# Reviewing a minibinder against an ArnR1-like winged helix-turn-helix domain

The binder covers a surface of tyrosines, arginines and leucines on an ArnR1-like winged helix-turn-helix domain-containing protein from a Candidatus Bathyarchaeota archaeon. Every structure and binding effect described here is computed, not measured.

Target sequence: MRGGARREGTPRLDGLRRFLKAVKELGPTSVYHAARESGLPYITAYRYTRYCLEKGLMASLRESGRGSLQLILTERGQKLLEALKALAAPEPAA

Starting binder, 88 residues: SEDEEKKLAKKFAKAMEKLAEKYLEAAEEGEEEEEDDIAIEIDDETQKMFDMVPIEVKDKNFKKYGLGKMSKSFFKEADKILEKLEKQ

This is the structural model for those sequences.
Amino acid sequence: MRGGARREGTPRLDGLRRFLKAVKELGPTSVYHAARESGLPYITAYRYTRYCLEKGLMASLRESGRGSLQLILTERGQKLLEALKALAAPEPAA
Amino acid sequence: SEDEEKKLAKKFAKAMEKLAEKYLEAAEEGEEEEEDDIAIEIDDETQKMFDMVPIEVKDKNFKKYGLGKMSKSFFKEADKILEKLEKQ
Repeated sequence: MRGGARREGTPRLDGLRRFLKAVKELGPTSVYHAARESGLPYITAYRYTRYCLEKGLMASLRESGRGSLQLILTERGQKLLEALKALAAPEPAA
Repeated sequence: SEDEEKKLAKKFAKAMEKLAEKYLEAAEEGEEEEEDDIAIEIDDETQKMFDMVPIEVKDKNFKKYGLGKMSKSFFKEADKILEKLEKQ
């Protein structure tokens, strides 16, 4: 990416919005499944997962040695999702 | 089983090497402003395999190969929205 030229209505936040929505709809879910549902590259979804866990937007059912993380959306994550939807809401198909 | 775990570790290590090669190639093209903006395609089998690897192992390896950095400017925008929400 070339910084600055990509901020056409915060398209990166749109990816976060899609990821939060995916976790809400699928939860409990893994990073893989949420990434596919949101249309994000896996690495991007992994990075968003780290941010969301750090900020308390998602919680995980982490069981040591069990493989896939099981993500759920917290109340704080739900509020962010609603705010992001409001920012992107007038996004017609054109 | 331990044999299945060994196979998973080998597949993971191979996938990480290929990913690092693609990442380095993209960085050499002069698109190295923020590493989270480099689009790297990973085939579906590899993504499923990554999903089976504990997040702590993924964290360690992605960091080792320079794939785990995040754009602070992007998350700064999200933090602003969270700040506004706490006033509602």

At the outset, binder helix 2 lies against target Tyr32 and Tyr42, helix 3 meets Tyr46 and Arg50, and the following loop hydrogen-bonds to Arg47. Helix 4 runs across target Leu13, Leu16, Tyr48, Tyr51 and Leu80. All mutations are in the binder, and each mutant is built on the current lead, initially the starting design.

## 1. Glu33→Arg and Ala78→Gln

Loop residue Glu33 has no steady partner, while Ala78 in helix 4 rests on target Tyr51. Relative to the current lead, the pair weakens the predicted association and is dropped. Arg33 finds no partner either, and Gln78 reaches target Leu13 and Leu16 as well as Tyr51. A polar amide may be costly among these nonpolar groups, though the added positive charge at 33 could also matter.

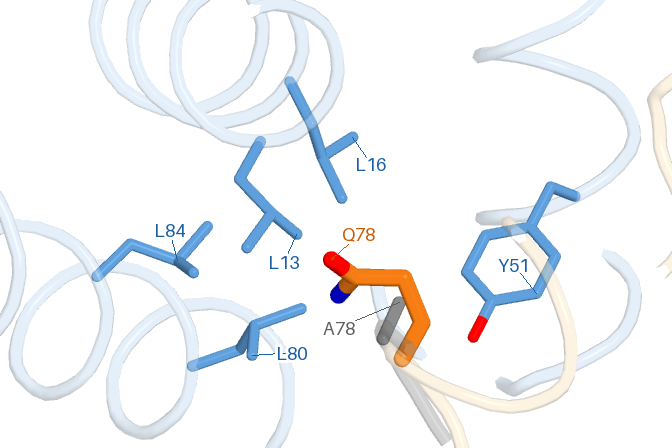
Ala78→Gln near target Leu13, Leu16 and Tyr51, with the old side chain gray, the new one orange and target residues blue. Here and below, any dashes link polar atoms that lie close in one sampled model; the text follows the consensus of the predictions, so the two can differ.

## 2. Asp44→His and Phe74→Asn

Asp44 in helix 2 hydrogen-bonds to target Tyr32 and pairs with Arg36. Phe74 in helix 4 sits against target Arg12, Leu13, Leu16 and Tyr48. The predicted effect on binding is a large impairment, with no reliable placement of the binder. Losing both a salt bridge and a hydrophobic anchor is a plausible cause.

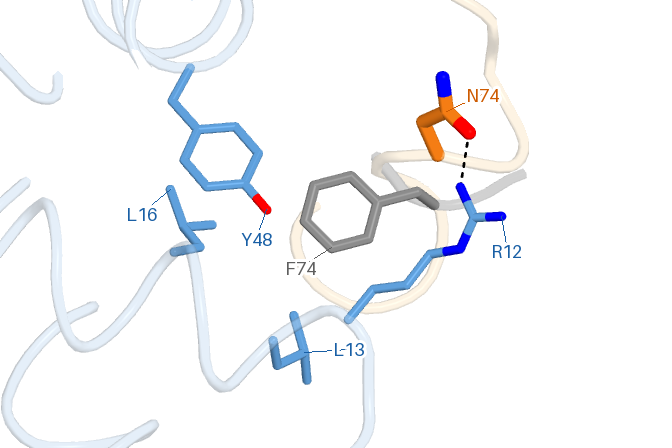
Phe74→Asn beside target Arg12, Leu13, Leu16 and Tyr48.

## 3. Glu33→Asp

This mutation shortens a loop side chain that has no lasting target contact. Afterwards, the binder is predicted to bind about as strongly as before, so the lead stands. Asp33 keeps the charge and also stays clear of the target, which probably explains the indifference.

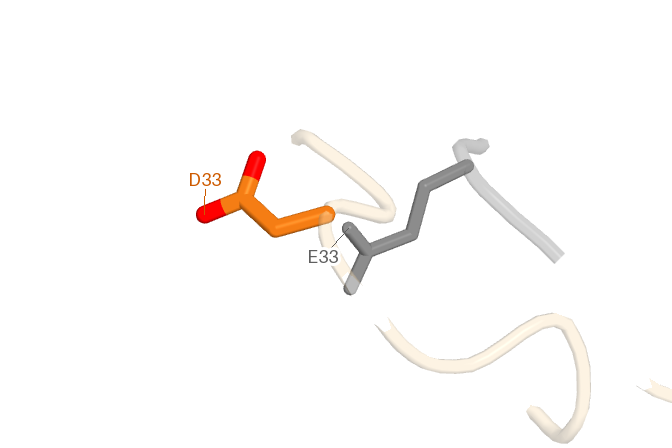
Glu33→Asp, with the old binder laid onto the new pose and no target residue near enough to draw.

## 4. Glu31→Asn and Phe62→Leu

Glu31 is a loop residue without a regular partner, and Phe62 in helix 3 lies against target Tyr46. Compared with the lead, the pair greatly weakens the predicted association, and no credible pose emerges. Leucine may cover the tyrosine less well than a flat ring does, but the lost loop charge cannot be excluded.

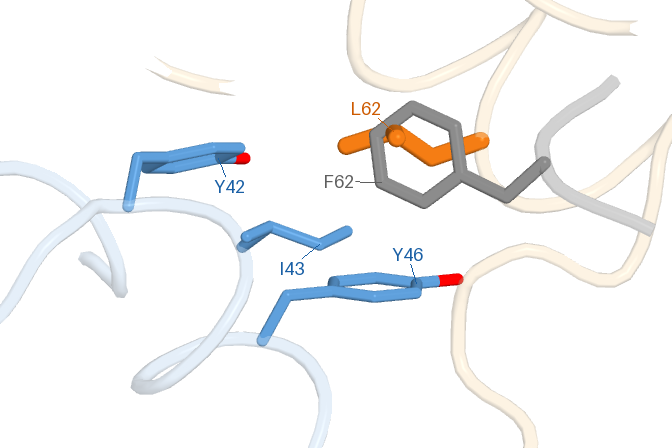
Phe62→Leu near target Tyr42, Ile43 and Tyr46.

## 5. Asp51→Phe and Phe74→Val

Asp51 in helix 2 hydrogen-bonds to target Ser30 and the backbone of Tyr32, while Phe74 occupies the patch around target Leu13 and Tyr48. The probable result for binding is severe impairment, and the modelled complex is too uncertain to read. Phenylalanine cannot replace the aspartate's hydrogen bonds, and valine may be too short for the patch.

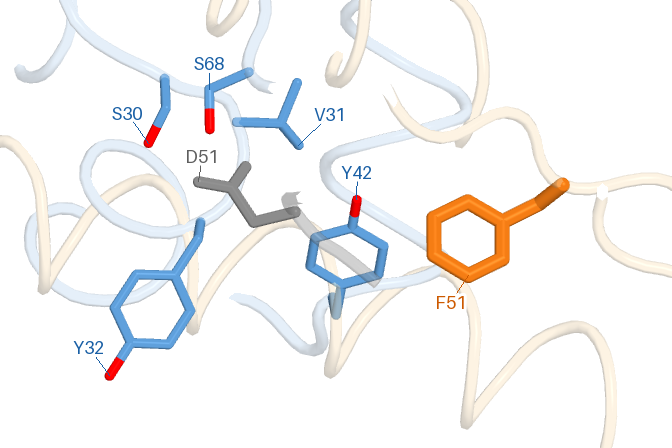
Asp51→Phe near target Ser30, Tyr32 and Tyr42, with the mutant laid onto the earlier pose.

## 6. Lys69→Met and Ala78→Leu

Loop residue Lys69 hydrogen-bonds through its backbone to target Arg47, and Ala78 touches target Tyr51. Following these mutations, the binder is predicted to bind far more weakly, without a dependable pose. Methionine retains the backbone atoms, so suspicion falls on crowding at 78, although neither change is isolated.

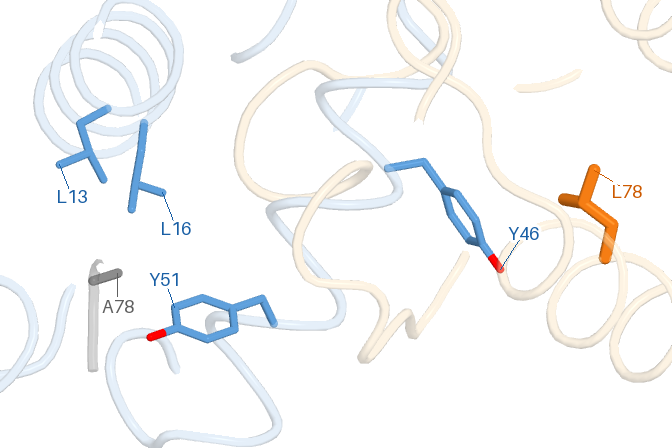
Ala78→Leu near target Leu13, Leu16 and Tyr51, with the mutant laid onto the earlier pose.

## 7. Phe75→Met

Phe75 in helix 4 contacts target Tyr48 and Tyr51. Relative to the lead, methionine strengthens the predicted association, and this mutant becomes the current lead. Met75 touches only Tyr51, but binder Met70 now reaches Tyr48 and binder Glu77 pairs with target Arg12. The salt bridge from binder Asp44 to Arg36 lapses. A slimmer, flexible side chain may let its neighbors settle closer.

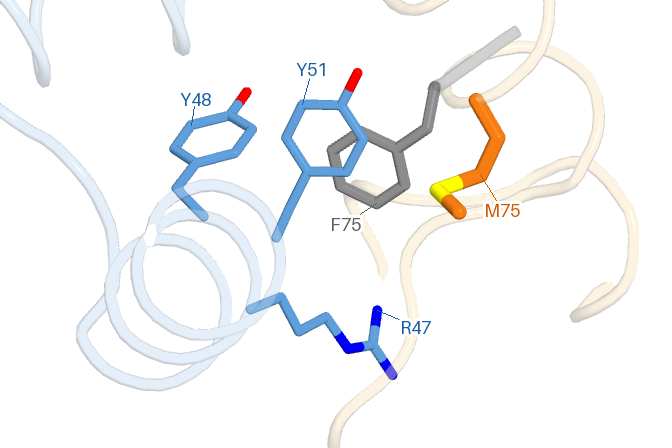
Phe75→Met beside target Arg47, Tyr48 and Tyr51.

## 8. Ala39→Gly, Lys69→Ala, Phe74→Met and Glu86→Arg

In the loops, Ala39 grazes target Pro41 and Lys69 now only brushes Arg47. Phe74 spans its patch as far as target Tyr51, and Glu86 in helix 4 pairs with Arg76. For predicted binding, the set is a wash and is not kept.

Gly39 loses contact, Ala69 changes little, and Arg86 forfeits the salt bridge. Met74 retains target Arg12, Leu13 and Tyr48. New packing, including binder Met70 on target Tyr51, may offset the losses.

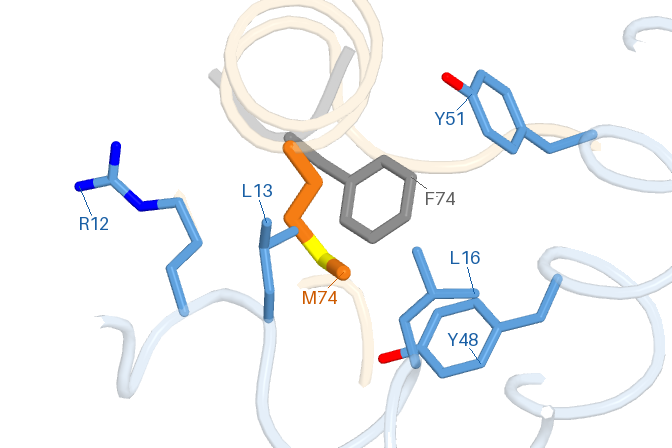
Phe74→Met among target Arg12, Leu13, Leu16, Tyr48 and Tyr51.

## 9. Ile40→Gly and Lys58→Met

Loop residue Ile40 lightly touches target Ile43, and Lys58 in helix 3 leans on target Tyr46. With these mutations, predicted binding is much weaker. Neither replacement holds a contact, the binder shifts, and its Asp44 leaves target Tyr32. Glycine may loosen the loop leading into helix 2, or the lysine may help position helix 3.

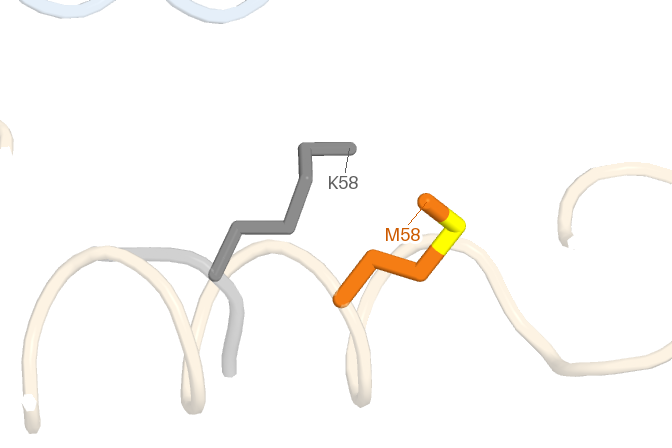
Lys58→Met, with the old binder laid onto the new pose and no target residue within drawing range.

## 10. Ile42→Met and Ile55→Glu

Loop residue Ile42 only skims target Tyr42 and Ile43, while Ile55 in helix 3 contacts target Leu69. Against the lead, the pair strengthens the predicted association, and both mutations carry forward.

Met42 nestles against Tyr42 and Ile43. Glu55 keeps Leu69 and hydrogen-bonds to target Tyr46, as binder Asp59 gives up that bond. Binder Asp36 and Asp44 form salt bridges with target Arg47 and Arg36, respectively. Methionine's reach and an acid near target Arg50 could each contribute.

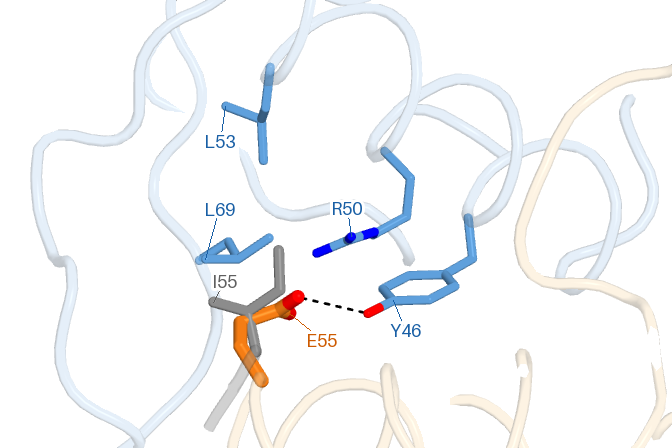
Ile55→Glu near target Tyr46, Arg50 and Leu69.

## 11. Tyr23→Phe, Asp44→Asn, Lys69→Glu and Phe74→Tyr

Tyr23 in helix 1 touches target Ile43 and, like the Lys69 backbone, hydrogen-bonds to Arg47. Asp44 engages target Tyr32 and Arg36, and Phe74 covers Leu13, Leu16, Tyr48 and Tyr51. The expected effect on binding is a large impairment, with no trustworthy pose. Conservative-looking swaps here remove a bonding hydroxyl, neutralize a salt-bridge partner and add a hydroxyl near leucines. Any of these, or the charge reversal at 69, might be responsible.

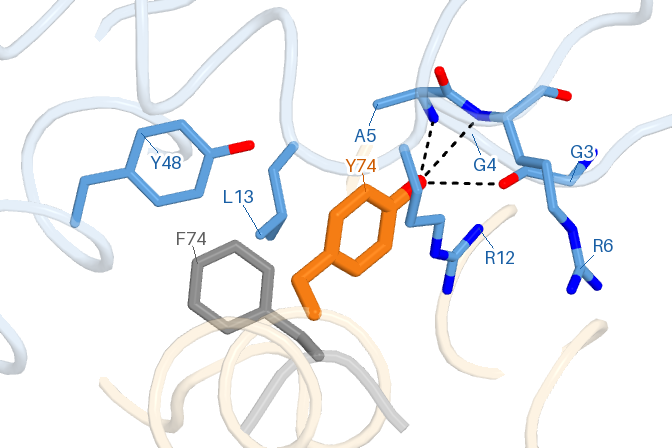
Phe74→Tyr near target Arg12, Leu13 and Tyr48.

## 12. Glu34→Tyr and Phe74→Leu

Loop residue Glu34 brushes target Arg12, and Phe74 holds the same hydrophobic patch. Following these mutations, predicted binding is about as strong as before, and the lead is unchanged. Tyr34 has no steady partner, while Leu74 contacts target Arg12, Leu13 and Tyr48. Although a few contacts with target Tyr46 and Arg47 fade, position 74 appears to accept sizeable nonpolar groups without needing a ring.

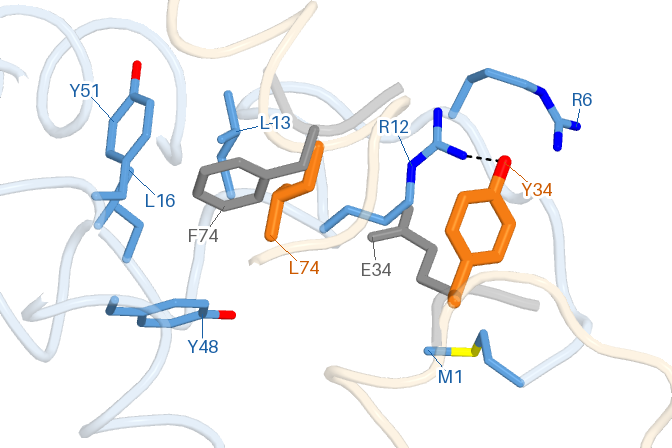
Phe74→Leu and Glu34→Tyr, with target Arg12, Leu13, Leu16 and Tyr48.

## 13. Glu33→Asp, Asp37→Glu, Ser73→Lys and Glu86→Asp

In the acidic loop, Glu33 is unpartnered and Asp37 grazes target Thr44. In helix 4, Ser73 hydrogen-bonds to target Arg12 and Glu86 pairs with Arg76. Relative to the lead, the set strengthens the predicted association, and all four enter the current lead.

Asp33 makes a backbone hydrogen bond with Arg12, which Glu37 just touches. Asp86 keeps its salt bridge, and binder Leu82 gains contact with Arg76. Lys73 lies against Arg12 despite their like charges, so the contacts only partly explain the gain. Glu33→Asp alone was neutral earlier, and no single mutation can take the credit.

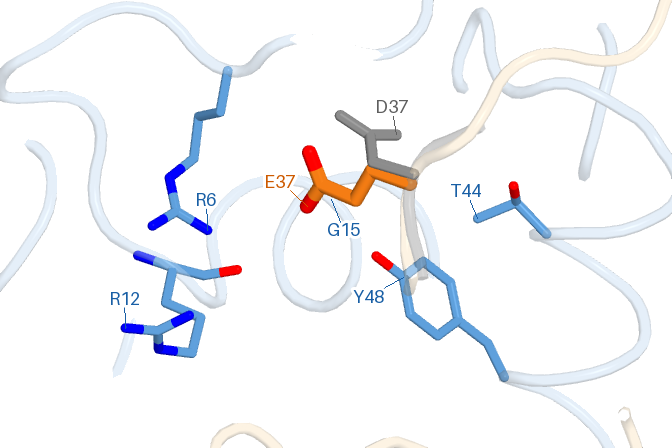
Asp37→Glu near target Arg12, Thr44 and Tyr48.

## 14. Glu35→Gln and Ala39→Leu

These loop residues lightly touch target Arg47 and Pro41, respectively. The likely effect on binding is severe impairment. Gln35 still grazes Arg47 and Leu39 meets target Ile43, but the pose moves. Binder Met42 leaves target Tyr42, and binder Glu5 and Asp33 lose their links to Arg66 and Arg12. Since glycine was tolerated at 39, extra bulk may be displacing the loop, perhaps aided by the lost charge.

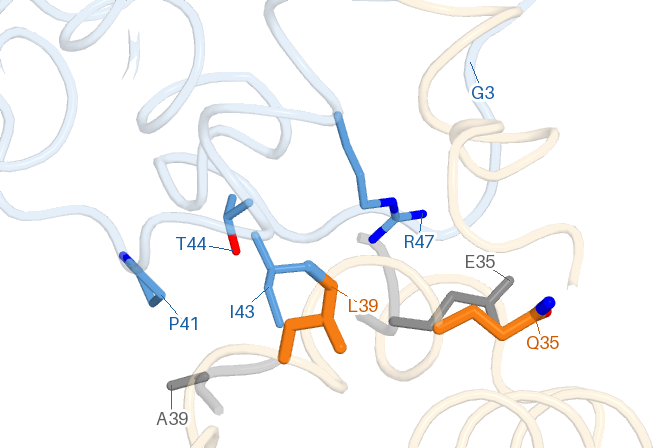
Ala39→Leu and Glu35→Gln near target Pro41, Ile43 and Arg47.

## 15. Asp33→Leu, Glu34→Arg, Glu37→Tyr and Phe62→Trp

Asp33 bonds through backbone to target Arg12, Glu34 is free, and Glu37 skims Arg12. Phe62 contacts target Ile43, Tyr46 and Arg47. After these mutations, the binder is predicted to bind far more weakly.

Leu33 and Arg34 lack partners, while Tyr37 hydrogen-bonds to target Arg18 and rests on Leu40 and Pro41. Trp62 loses Arg47, as do the bonds from binder Tyr23 and Asp36. Stripping three acids from a loop facing arginines is a plausible cost, as is the larger ring.

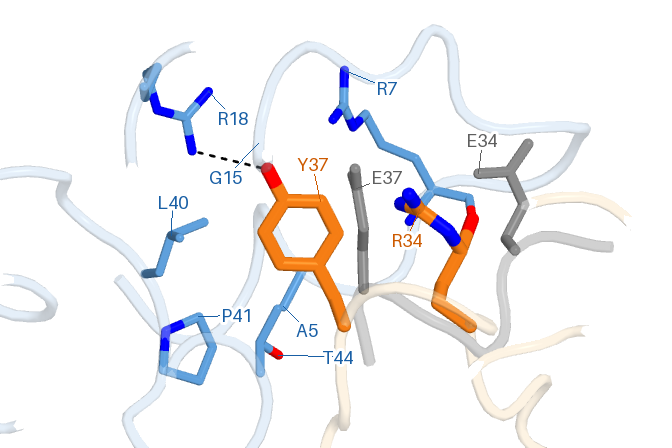
Glu37→Tyr and Glu34→Arg, with target Arg18, Leu40 and Pro41.

## 16. Glu55→Phe, Leu67→Phe, Ser71→Thr and Asp79→Ser

Glu55 engages target Tyr46, Leu69 and Arg50. In the loop, Leu67 bonds through its backbone to target Arg47, which Ser71 grazes. Asp79 in helix 4 bonds to target Tyr51 and Lys55. Compared with the lead, the set sharply weakens the predicted association and leaves the pose unresolved. Removing two salt-bridging acids while adding two bulky rings could account for this.

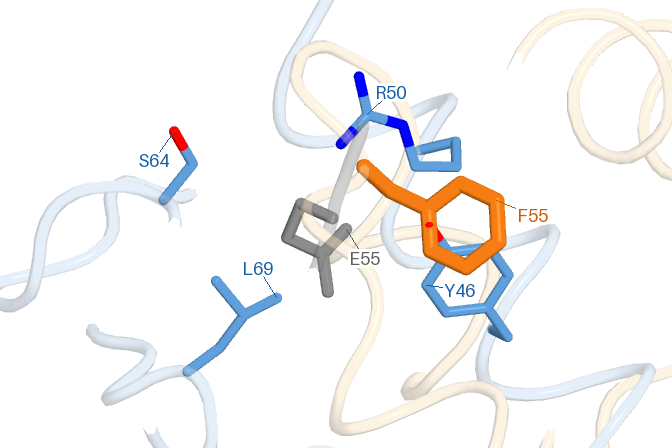
Glu55→Phe near target Tyr46, Arg50 and Leu69, with the mutant laid onto the earlier pose.

## 17. Ile40→Val, Phe50→Gly, Met70→Leu and Ala78→Leu

Ile40 brushes target Pro41, and Phe50 in helix 2 rests on Tyr42. Loop residue Met70 contacts target Arg47, Tyr48 and Tyr51, while Ala78 touches Leu13 and Tyr51. The predicted effect on binding is a large impairment.

Val40 and Gly50 lose contact, Leu70 keeps the same partners, and Leu78 trades Leu13 for Leu16. The binder shifts, breaking links to target Arg12, Arg47 and Arg66. Glycine may destabilize helix 2, and every mutant enlarging Ala78 has fared worse, though always alongside other changes.

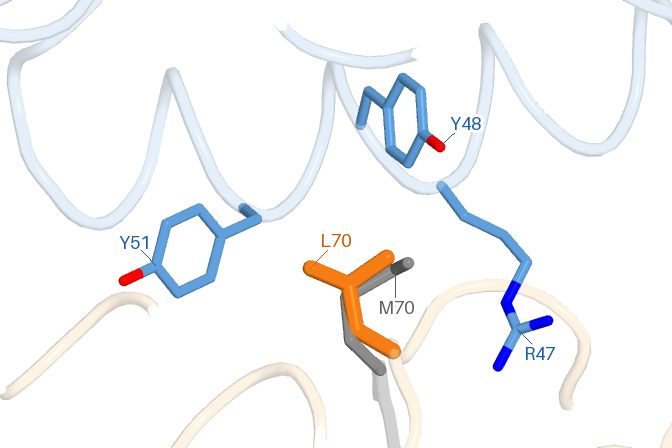
Met70→Leu against target Arg47, Tyr48 and Tyr51.

## The resulting design

The best design is mutant 13, which carries Glu33→Asp, Asp37→Glu, Ile42→Met, Ile55→Glu, Ser73→Lys, Phe75→Met and Glu86→Asp. It is predicted to bind far better than the start, with a confidently modelled interface.

Final sequence: SEDEEKKLAKKFAKAMEKLAEKYLEAAEEGEEDEEDEIAIEMDDETQKMFDMVPEEVKDKNFKKYGLGKMSKKFMKEADKILEKLDKQ

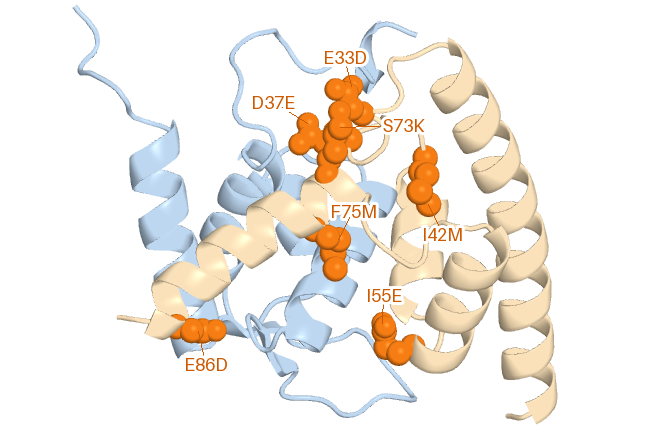
The whole final complex, with the target pale blue, the binder pale orange and side chains that differ from the start as orange spheres.

## What this target wants

The predictions favor nonpolar packing bordered by acids. In binder helix 4, position 74 suits phenylalanine, with leucine or methionine tolerated, over target Leu13 and Tyr48. Beside target Tyr51, methionine at binder position 75 is the only gain traced to one mutation, and 78 seems best left small. Binder Met42, Phe50 and Phe62 cover target Tyr42, Ile43 and Tyr46.

The favored polar contacts join binder Asp44 to target Tyr32 and Arg36, Asp51 to Ser30 and Tyr32, Glu55 to Tyr46 and Arg50, and Asp79 to Tyr51 and Lys55. Target Arg47 is held by binder Tyr23, Asp36 and the backbone at 67 and 69.

With the caution that these changes came in combinations, the predictions disfavor removing those acids, depleting the acidic loop, enlarging binder positions 39 or 78, replacing Phe62, and putting short or polar side chains at 74.